# Shaping a minibinder against a YqcI/YcgG family protein

The target, a YqcI/YcgG family protein from Alphaproteobacteria: MSVTKPVPGPVGAFGTFIRDRDFPCVGAKSALGKGQLTHVVLEDMRSGAEDRRLLRAFYAFVKRYREDRTLFTSFAVSWQGPTGLSERDFERLLWERLQALHELDRAEHDWDGRVESDPDSPHFSFSLGEEAFFVVGLHDGASRLARRFSYPTLVFNLHDQFEMLREAGRYQRLHDKIMARDEALQGEPNPMIAEHGEAPPARQYAGRRVSEDWSCPFTPVG

The starting binder, 65 residues long: MKNLSNDREAILEVFGAMIETMEEYGAEGKLTFGEFFFEFQFVLQNSDTPEEAKELFKELIEKLR

Backbone model:
């Protein structure tokens, strides 16, 4: 018998995880039942044993997205554990998992040529299946309320969907009115709010507030 | 089939309304950019109409205040 749960309809499993957040996300059950979110549930974030299964589900998602790039959707993976992680331990596991997935992926796929693979670049985006993503990490020890979930989770948001918002002119409005206001209130730029192209996005993936001298542990291969 | 996540006009309407809601509630800076985008995906996928998405986001922001 598989040591992982069968992937339920992706919507139902994620709706359950959302309800466990300290920062409640209402209405999850009705919209997630529409099958618009791909969500895979695995056993242990420390382990690479399910990485190939995860990648197969991920590639199926990318294929579906490529068949209809107008669909506004994302891919999420959750593990049953470990829970109780500190922010530093979750950050370490996040990058270890991304590194392992990348090394398997690179055997068959190039990095998305539209973005940079250097995690210290402001133009960095993580790439799997030759598609670029912005990754949001969630876990039960997150200091930021919006990232506090009962289960360790990575949400992969498609780079192309940022571009759609930018073409419509709405992306800049978000930056100019909302993110820059945080700078005015605090007196200094907050790197956790920086838009794509201003600061390395890798600094935001795990959700821990990092210092200016933080170095991303990700090492792209090839 | 057809839903908010595949309706460009509705997507843009909800995005703009979420920015307005954050401004109205004084909640700028409560979400990082990635977190805002995650919530945006979430309200689109959990609503049948732009009106429902806007109300869902207001509920979220109320709890952030």
């Amino acid at each position: 018998m598989s040591v992982t749960k069968p992937v339920p309809g992706p919507v139902g499993a994620f709706g359950t995880f959302i309800r466990d957040r300290d920062f409640p996300c209402v209405g999850a059950k009705s919209a997630l039942g529409k099958g618009q979110l791909t969500h895979v549930v695995l056993e242990d974030m420390r382990s690479g044993a399910e990485d190939r299964r995860l990648l197969r589900a991920f590639y199926a998602f990318v294929k579906r997205y490529r068949e209809d790039r107008t669909l506004f959707t994302s891919f999420a993976v959750s593990w049953q554990g470990p829970t109780g992680l500190s922010e530093r331990d979750f950050e370490r596991l996040l990058w270890e998992r991304l590194q392992a997935l990348h090394e398997l992926d690179r055997a068959e796929h190039d990095w998305d040529g539209r973005v940079e693979s250097d995690p210290d670049s402001p133009h960095f985006s993580f790439s799997l299946g030759e598609e670029a993503f912005f990754v949001v990490g969630l876990h039960d020890g997150a200091s930021r309320l919006a990232r506090r979930f009962s289960y360790p989770t990575l949400v992969f948001n498609l780079h192309d969907q940022f571009e759609m918002l930018r073409e419509a002119g709405r992306y800049q409005r978000l930056h100019d009115k909302i993110m820059a206001r945080d700078e005015a209130l605090q007196g200094e730029p907050n790197p956790m709010i920086a838009e794509h192209g201003e600061a390395p996005p890798a600094r935001q993936y795990a959700g821990r507030r990092v210092s200016e001298d933080w170095s991303c542990p990700f090492t792209p291969v090839g | 089939m057809k839903n908010l996540s595949n309706d460009r006009e509705a997507i843009l309407e909800v995005f703009g309304a979420m920015i307005e809601t954050m401004e109205e509630y004084g909640a700028e800076g409560k979400l990082t950019f990635g977190e805002f985008f995650f919530e945006f995906q979430f309200v689109l996928q959990n609503s049948d109409t732009p009106e429902e998405a806007k109300e869902l986001f207001k509920e979220l922001i109320e709890k952030l205040r």

The site combined target strands bearing Val136, Leu138 and Val155, helices bearing Ile18, Phe162 and Leu165, and loops bearing Asp22, Phe72 and Arg144. Every structure here, and every gain, loss or tie, was computed rather than measured. Each step mutated the binder, starting from the best design so far.

## Helix 3 and the loops flanking helix 2

Step 1 was p.Leu56Lys, in helix 3. The starting design had no reliable pose, so Leu56 had no assignable partners. Computed binding went up, and the mutation was kept. Lys56 grazed target Asp22, and a positive charge may have suited that acidic neighbour, although so light a contact explained little.

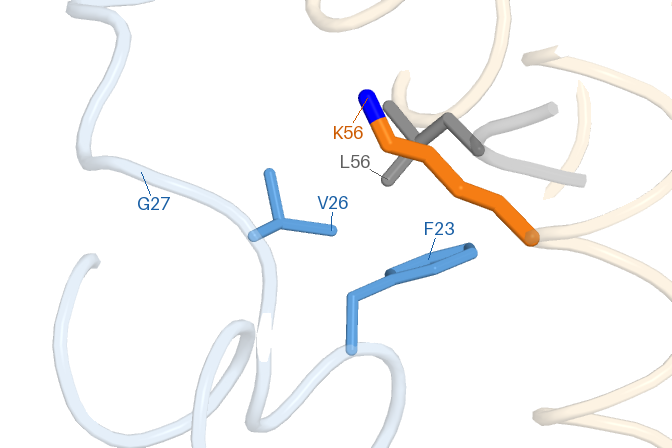
The p.Leu56Lys mutation near target Phe23, Val26 and Gly27, with the old side chain gray, the new one orange and target residues blue. Dashes in these pictures mark polar contacts in a single prediction; the text goes by what most predictions agree on, which may be fewer bonds.

Step 2 combined p.Leu31Asp + p.Gln45His + p.Ser47Trp + p.Phe57His. Leu31 had brushed target Arg144 and Ala146, while Gln45 had packed against target Gln36 and hydrogen-bonded to its backbone. Ser47 and Phe57 had no lasting partners. Predicted binding was sharply reduced, and the set was discarded. No reliable pose remained to show which mutation was responsible.

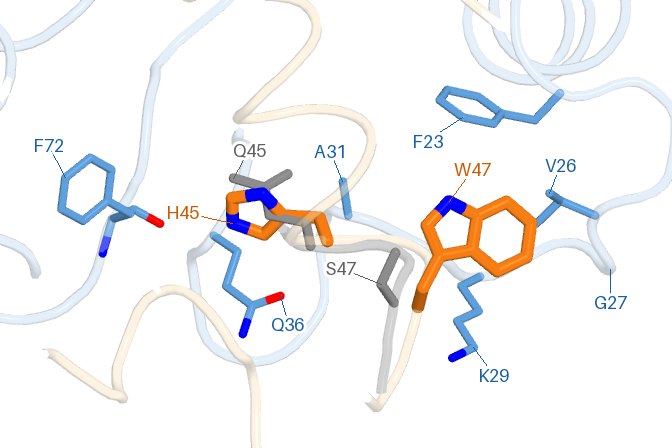
The p.Gln45His + p.Ser47Trp mutations, overlaid on the earlier pose near target Phe23, Gln36 and Phe72.

Step 3, p.Leu31Ala + p.Lys63Tyr, shortened the same loop leucine and replaced a helix 3 lysine that had rested on target Asp22. Computed binding went down, and the pair was dropped. The pose became uncertain. Losing a positive charge beside the aspartate was one plausible cause, and trimming the leucine another.

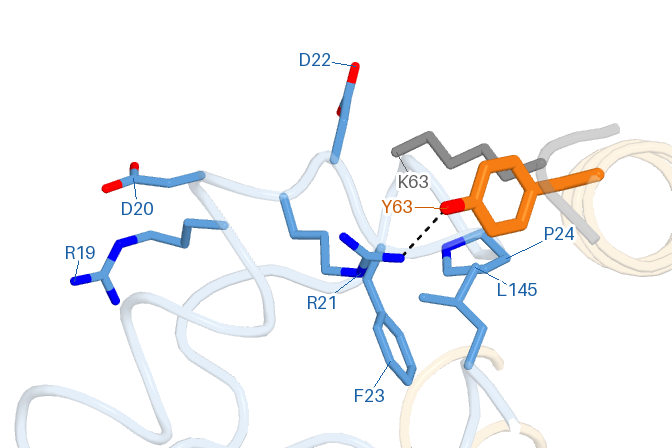
The p.Lys63Tyr mutation near target Arg21, Asp22 and Phe23.

## Helix 1 and the first turns of helix 2

Step 4 made p.Leu12Met in helix 1, where the leucine had packed against target Ala168. Predicted binding was essentially unchanged, so leucine stayed. Methionine reached target Leu165 as well as Ala168, and binder Ser5 gained a hydrogen bond to target Gln36. Either hydrophobic side chain apparently served this patch.

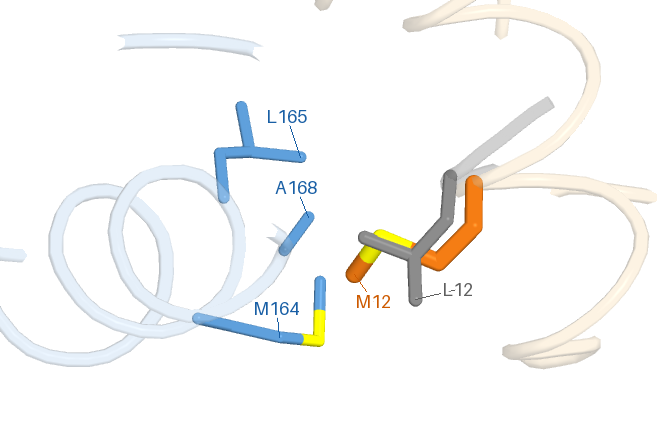
The p.Leu12Met mutation beside target Met164, Leu165 and Ala168.

In step 5, p.Gly34Arg + p.Phe37Leu altered helix 2. Gly34 had lain close to target Phe134, Val136, Asn157 and Gln204, and Phe37 had packed against target Phe72, Asn157, Phe162 and Leu165. The variant was far inferior by the score and was set aside. It had no dependable pose. A long, charged arginine may not have fitted where glycine had faced the target, though the leucine could also have contributed.

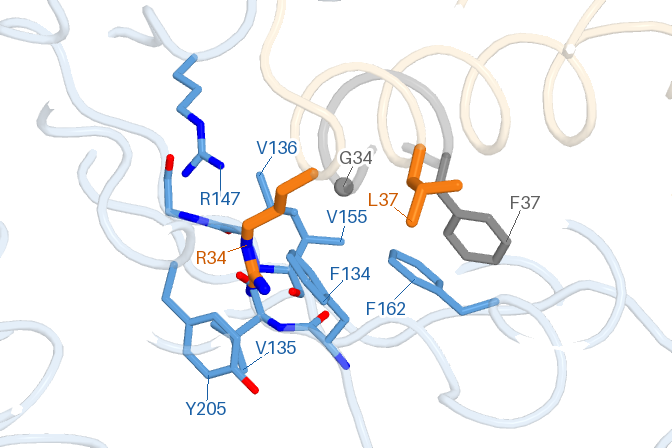
The p.Gly34Arg + p.Phe37Leu mutations, overlaid on the earlier pose near target Phe134, Val136 and Phe162.

Step 6 was p.Asn6Gln + p.Glu35Ser. Loop residue Asn6 had skimmed target Asp68 and Leu71. Glu35, in helix 2, had formed salt bridges with target Arg144 and Arg147 and packed against both and Ala146. Computed binding went down steeply, and neither mutation was kept. No convincing pose emerged. Short, neutral serine could not replace those charge pairs, a likely cause that this double mutation did not isolate.

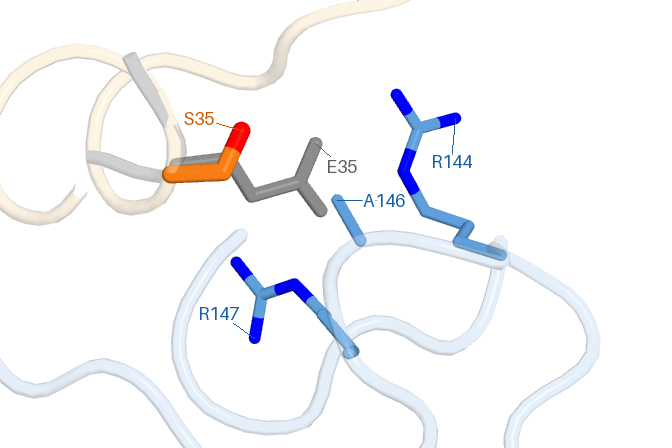
The p.Glu35Ser mutation, overlaid on the earlier pose beside target Arg144, Ala146 and Arg147.

Step 7 brought p.Lys2Ile + p.Ile19Ala + p.Glu28Asp + p.Lys63Glu. Of the old residues, only Lys63 had a steady target partner, Asp22. Predicted binding was reduced, and the set was abandoned. The pose was again unresolved. Glutamate might have repelled the aspartate, and, like the tyrosine in step 3, it removed a positive charge, but the other mutations clouded the inference.

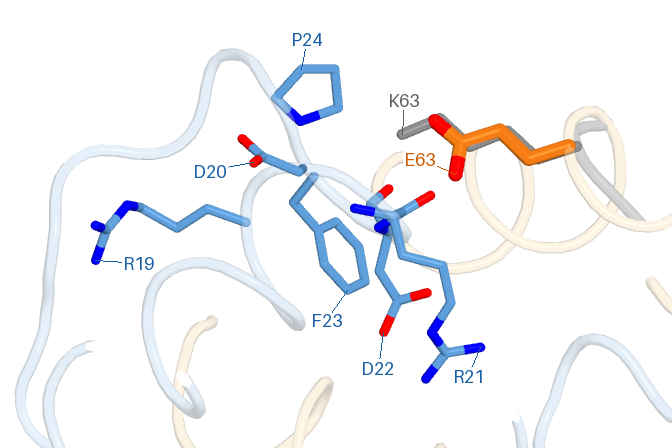
The p.Lys63Glu mutation, overlaid on the earlier pose near target Asp20, Arg21 and Asp22.

Step 8 paired p.Gly16Ala + p.Thr32Asp. Gly16, in helix 1, had no persistent contact, while loop residue Thr32 had grazed target Arg144, Arg147 and Gln204. Computed binding stayed about level, and the pair was not adopted. Ala16 met target Arg170, and Asp32 formed salt bridges with target Arg144 and Arg147. However, the pose shifted: binder Glu35 stopped packing on Arg144, and binder Gln41 lost hydrogen bonds to target Thr73 and Gln161. Gains and losses may have cancelled.

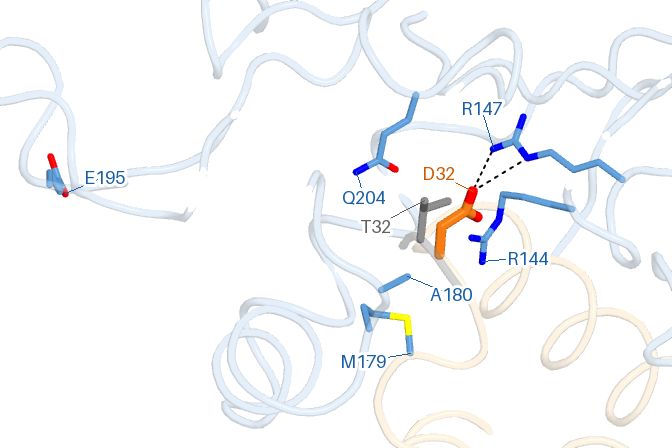
The p.Thr32Asp mutation near target Arg144, Arg147 and Gln204.

## The middle of helix 2

Step 9 introduced p.Phe37Met + p.Gln41Thr. Phe37 had contacted target Phe72, Asn157, Phe162 and Leu165. Gln41 had packed on Phe72 and hydrogen-bonded to target Gln161 and the Thr73 backbone. Predicted binding was improved, and both were carried forward. Met37 packed on Leu165 and Thr41 on Thr73, while binder Asn6 settled against target Thr70 and Leu71. The reduced direct contacts did not explain the gain, but slimmer side chains may have let the helix seat better.

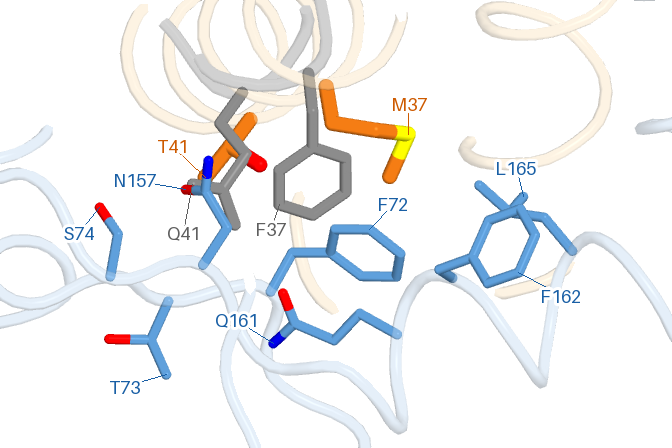
The p.Phe37Met + p.Gln41Thr mutations near target Phe72, Thr73, Phe162 and Leu165.

Step 10, p.Thr41Gln + p.Lys56Ile, replaced the threonine resting on target Thr73 and the lysine then brushing target Cys25. This design was inferior by the score and was not retained. Gln41 packed on target Phe72 and Ser74 without its former hydrogen bonds, and Ile56 found no steady partner. Other contacts rearranged, with binder Arg8 leaving target Met164. Either the longer glutamine or the lost charge could have been costly.

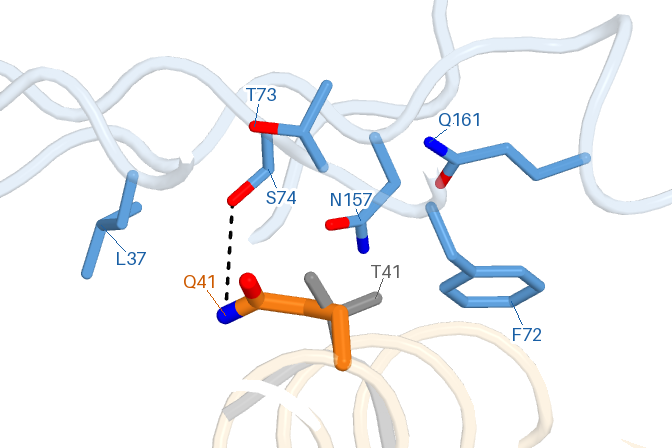
The p.Thr41Gln mutation near target Phe72, Thr73 and Ser74.

Step 11 tested p.Met37His + p.Lys56Glu. Met37 had packed on target Leu165, and Lys56 had lightly touched target Cys25. Computed binding went down markedly, so both old residues stayed. No trustworthy pose was found. Polar histidine may have suited the hydrophobic patch poorly, and the charge reversal at position 56 may have added a penalty.

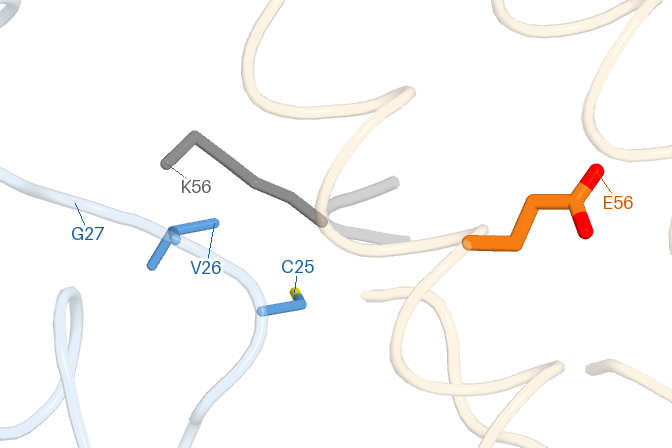
The p.Lys56Glu mutation, overlaid on the earlier pose near target Cys25, Val26 and Gly27.

Step 12 exchanged two phenylalanines through p.Phe15Tyr + p.Phe38Met. Phe15, in helix 1, had packed against target Leu165, Arg170 and Leu174, and Phe38 against target Phe17 and Val155. Predicted binding was greatly improved, and this became the best design so far. Tyr15 retained Leu165, while Met38 lay against target Val136, Leu138 and Val155. Flexible methionine probably followed the aliphatic strand surface better than a rigid ring, though the tyrosine's share was unknown.

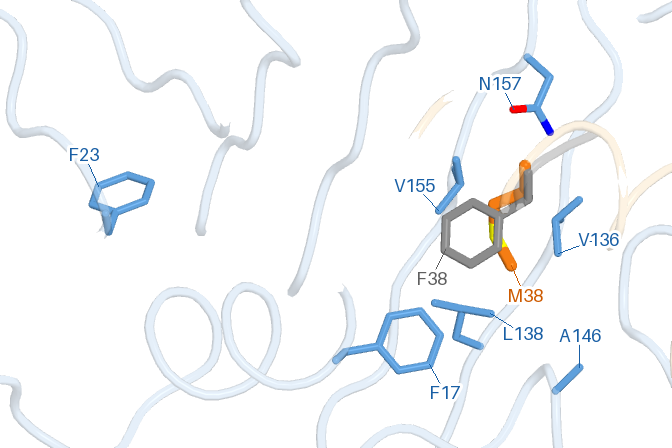
The p.Phe38Met mutation among target Phe17, Val136, Leu138 and Val155.

Step 13 applied p.Met38His + p.Lys56Met, replacing the methionine on those three strand residues and a lysine that then had no stable contact. The result was much inferior by the score and was discarded. His38 held only target Val155, although Met56 reached target Val26 and binder Asn3 and Ser5 gained contacts. A rigid, polar ring probably matched the hydrophobic strands badly, but the lysine's removal could also have mattered.

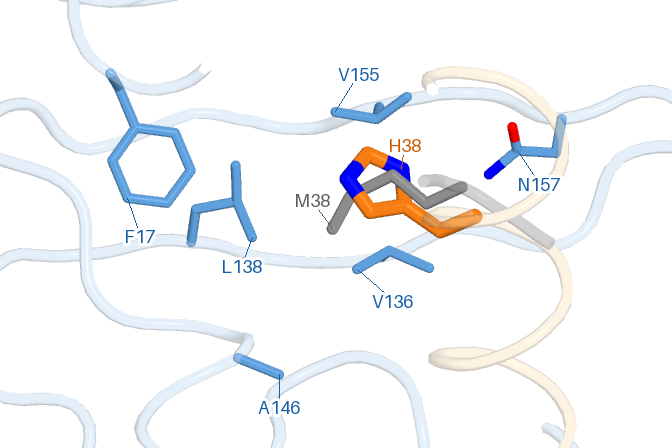
The p.Met38His mutation near target Val136, Leu138 and Val155.

## The ends of helix 2 and nearby contacts

Step 14 was p.Arg8Gln + p.Phe33Met. Arg8, in helix 1, had grazed target Met164, and Phe33, at the start of helix 2, had packed against target Phe162 and Met192. Computed binding went down heavily, and the pair was dropped. The pose was no longer well defined. This position may have needed an aromatic ring, although the arginine's loss was not tested separately.

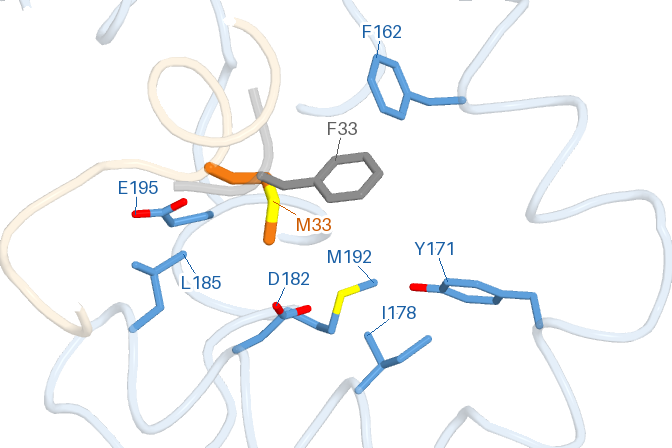
The p.Phe33Met mutation near target Phe162, Ile178 and Met192.

Step 15 combined p.Ser5Ala + p.Thr32Gly + p.Gln45His + p.Asn46Phe. Ser5 had shared a backbone hydrogen bond with target Phe72, and Thr32 had skimmed target Arg144, Arg147 and Gln204. Gln45 had hydrogen-bonded to the backbones of target Gln36 and Phe72, while Asn46 had brushed target Ile18. Predicted binding was improved, and all four were kept.

Ala5 preserved the backbone bond, and Gly32 made only light contacts. His45 packed on target Gln36 and Leu37 while bonding to the Phe72 backbone, and Phe46 packed on Ile18. The pose shifted, giving binder Gly29 a backbone hydrogen bond to target Arg144 but breaking the salt bridge between binder Glu28 and target Arg181. Better hydrophobic coverage may have helped, though no mutation could be credited alone. His45 had also appeared in step 2, so that decline did not rule it out.

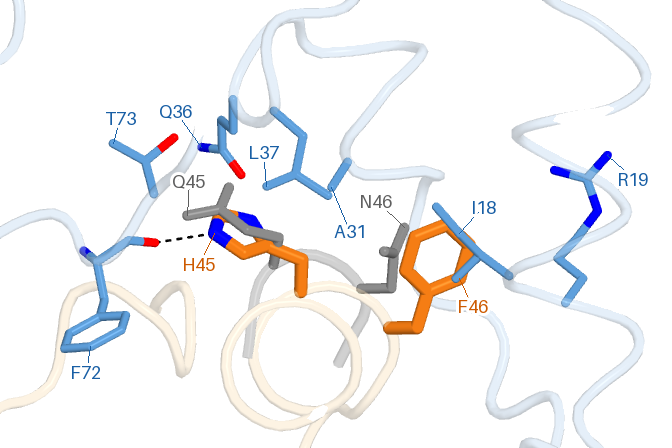
The p.Gln45His + p.Asn46Phe mutations near target Ile18, Gln36, Leu37 and Phe72.

## The assembled interface

Step 15 gave the best design overall, far superior to the start by the score and with a confidently predicted interface.

Its sequence: MKNLANDREAILEVYGAMIETMEEYGAEGKLGFGEFMMEFTFVLHFSDTPEEAKEKFKELIEKLR

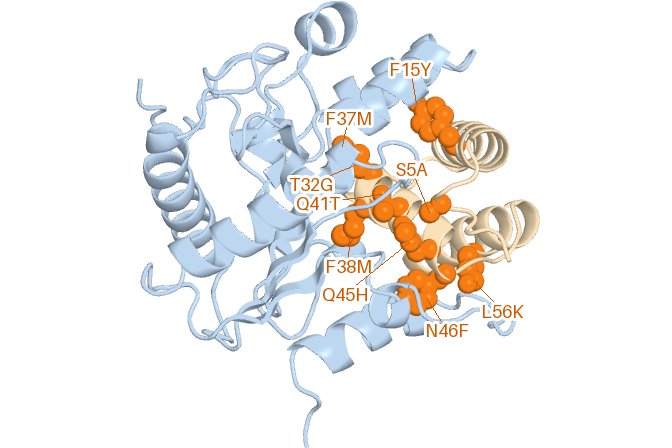
The whole final complex, with the target pale blue, the binder pale orange and side chains differing from the start shown as orange spheres.

The predictions favored a largely hydrophobic helix 2 as the centre of the interface. Flexible methionines suited binder position 37, against target Phe134 and Phe162, and position 38, against target Val136, Leu138 and Val155. Binder Phe33 met target Phe134, His175 and Met179. Binder Phe40, Leu44 and compact Thr41 gathered around target Phe72, while binder Phe42 and Phe46 covered target Ile18. From helix 1, Leu12 and Tyr15 packed on target Leu165, with the tyrosine also hydrogen-bonding to target His175.

Around this core, the models favored complementary charges: binder Glu35 with target Arg144 and Arg147, binder Glu39 with target Arg21, binder Glu23 with target Lys177, and binder Lys63 with target Asp22. Lysine was also preferred at binder position 56, finally resting on target Phe23 and Pro24.

Since most mutations came in groups, the cautions remained tentative. The predictions favored keeping the charges at binder positions 35, 56 and 63 and the ring at 33, while avoiding a bulky, charged residue at 34 and histidine at 37 or 38.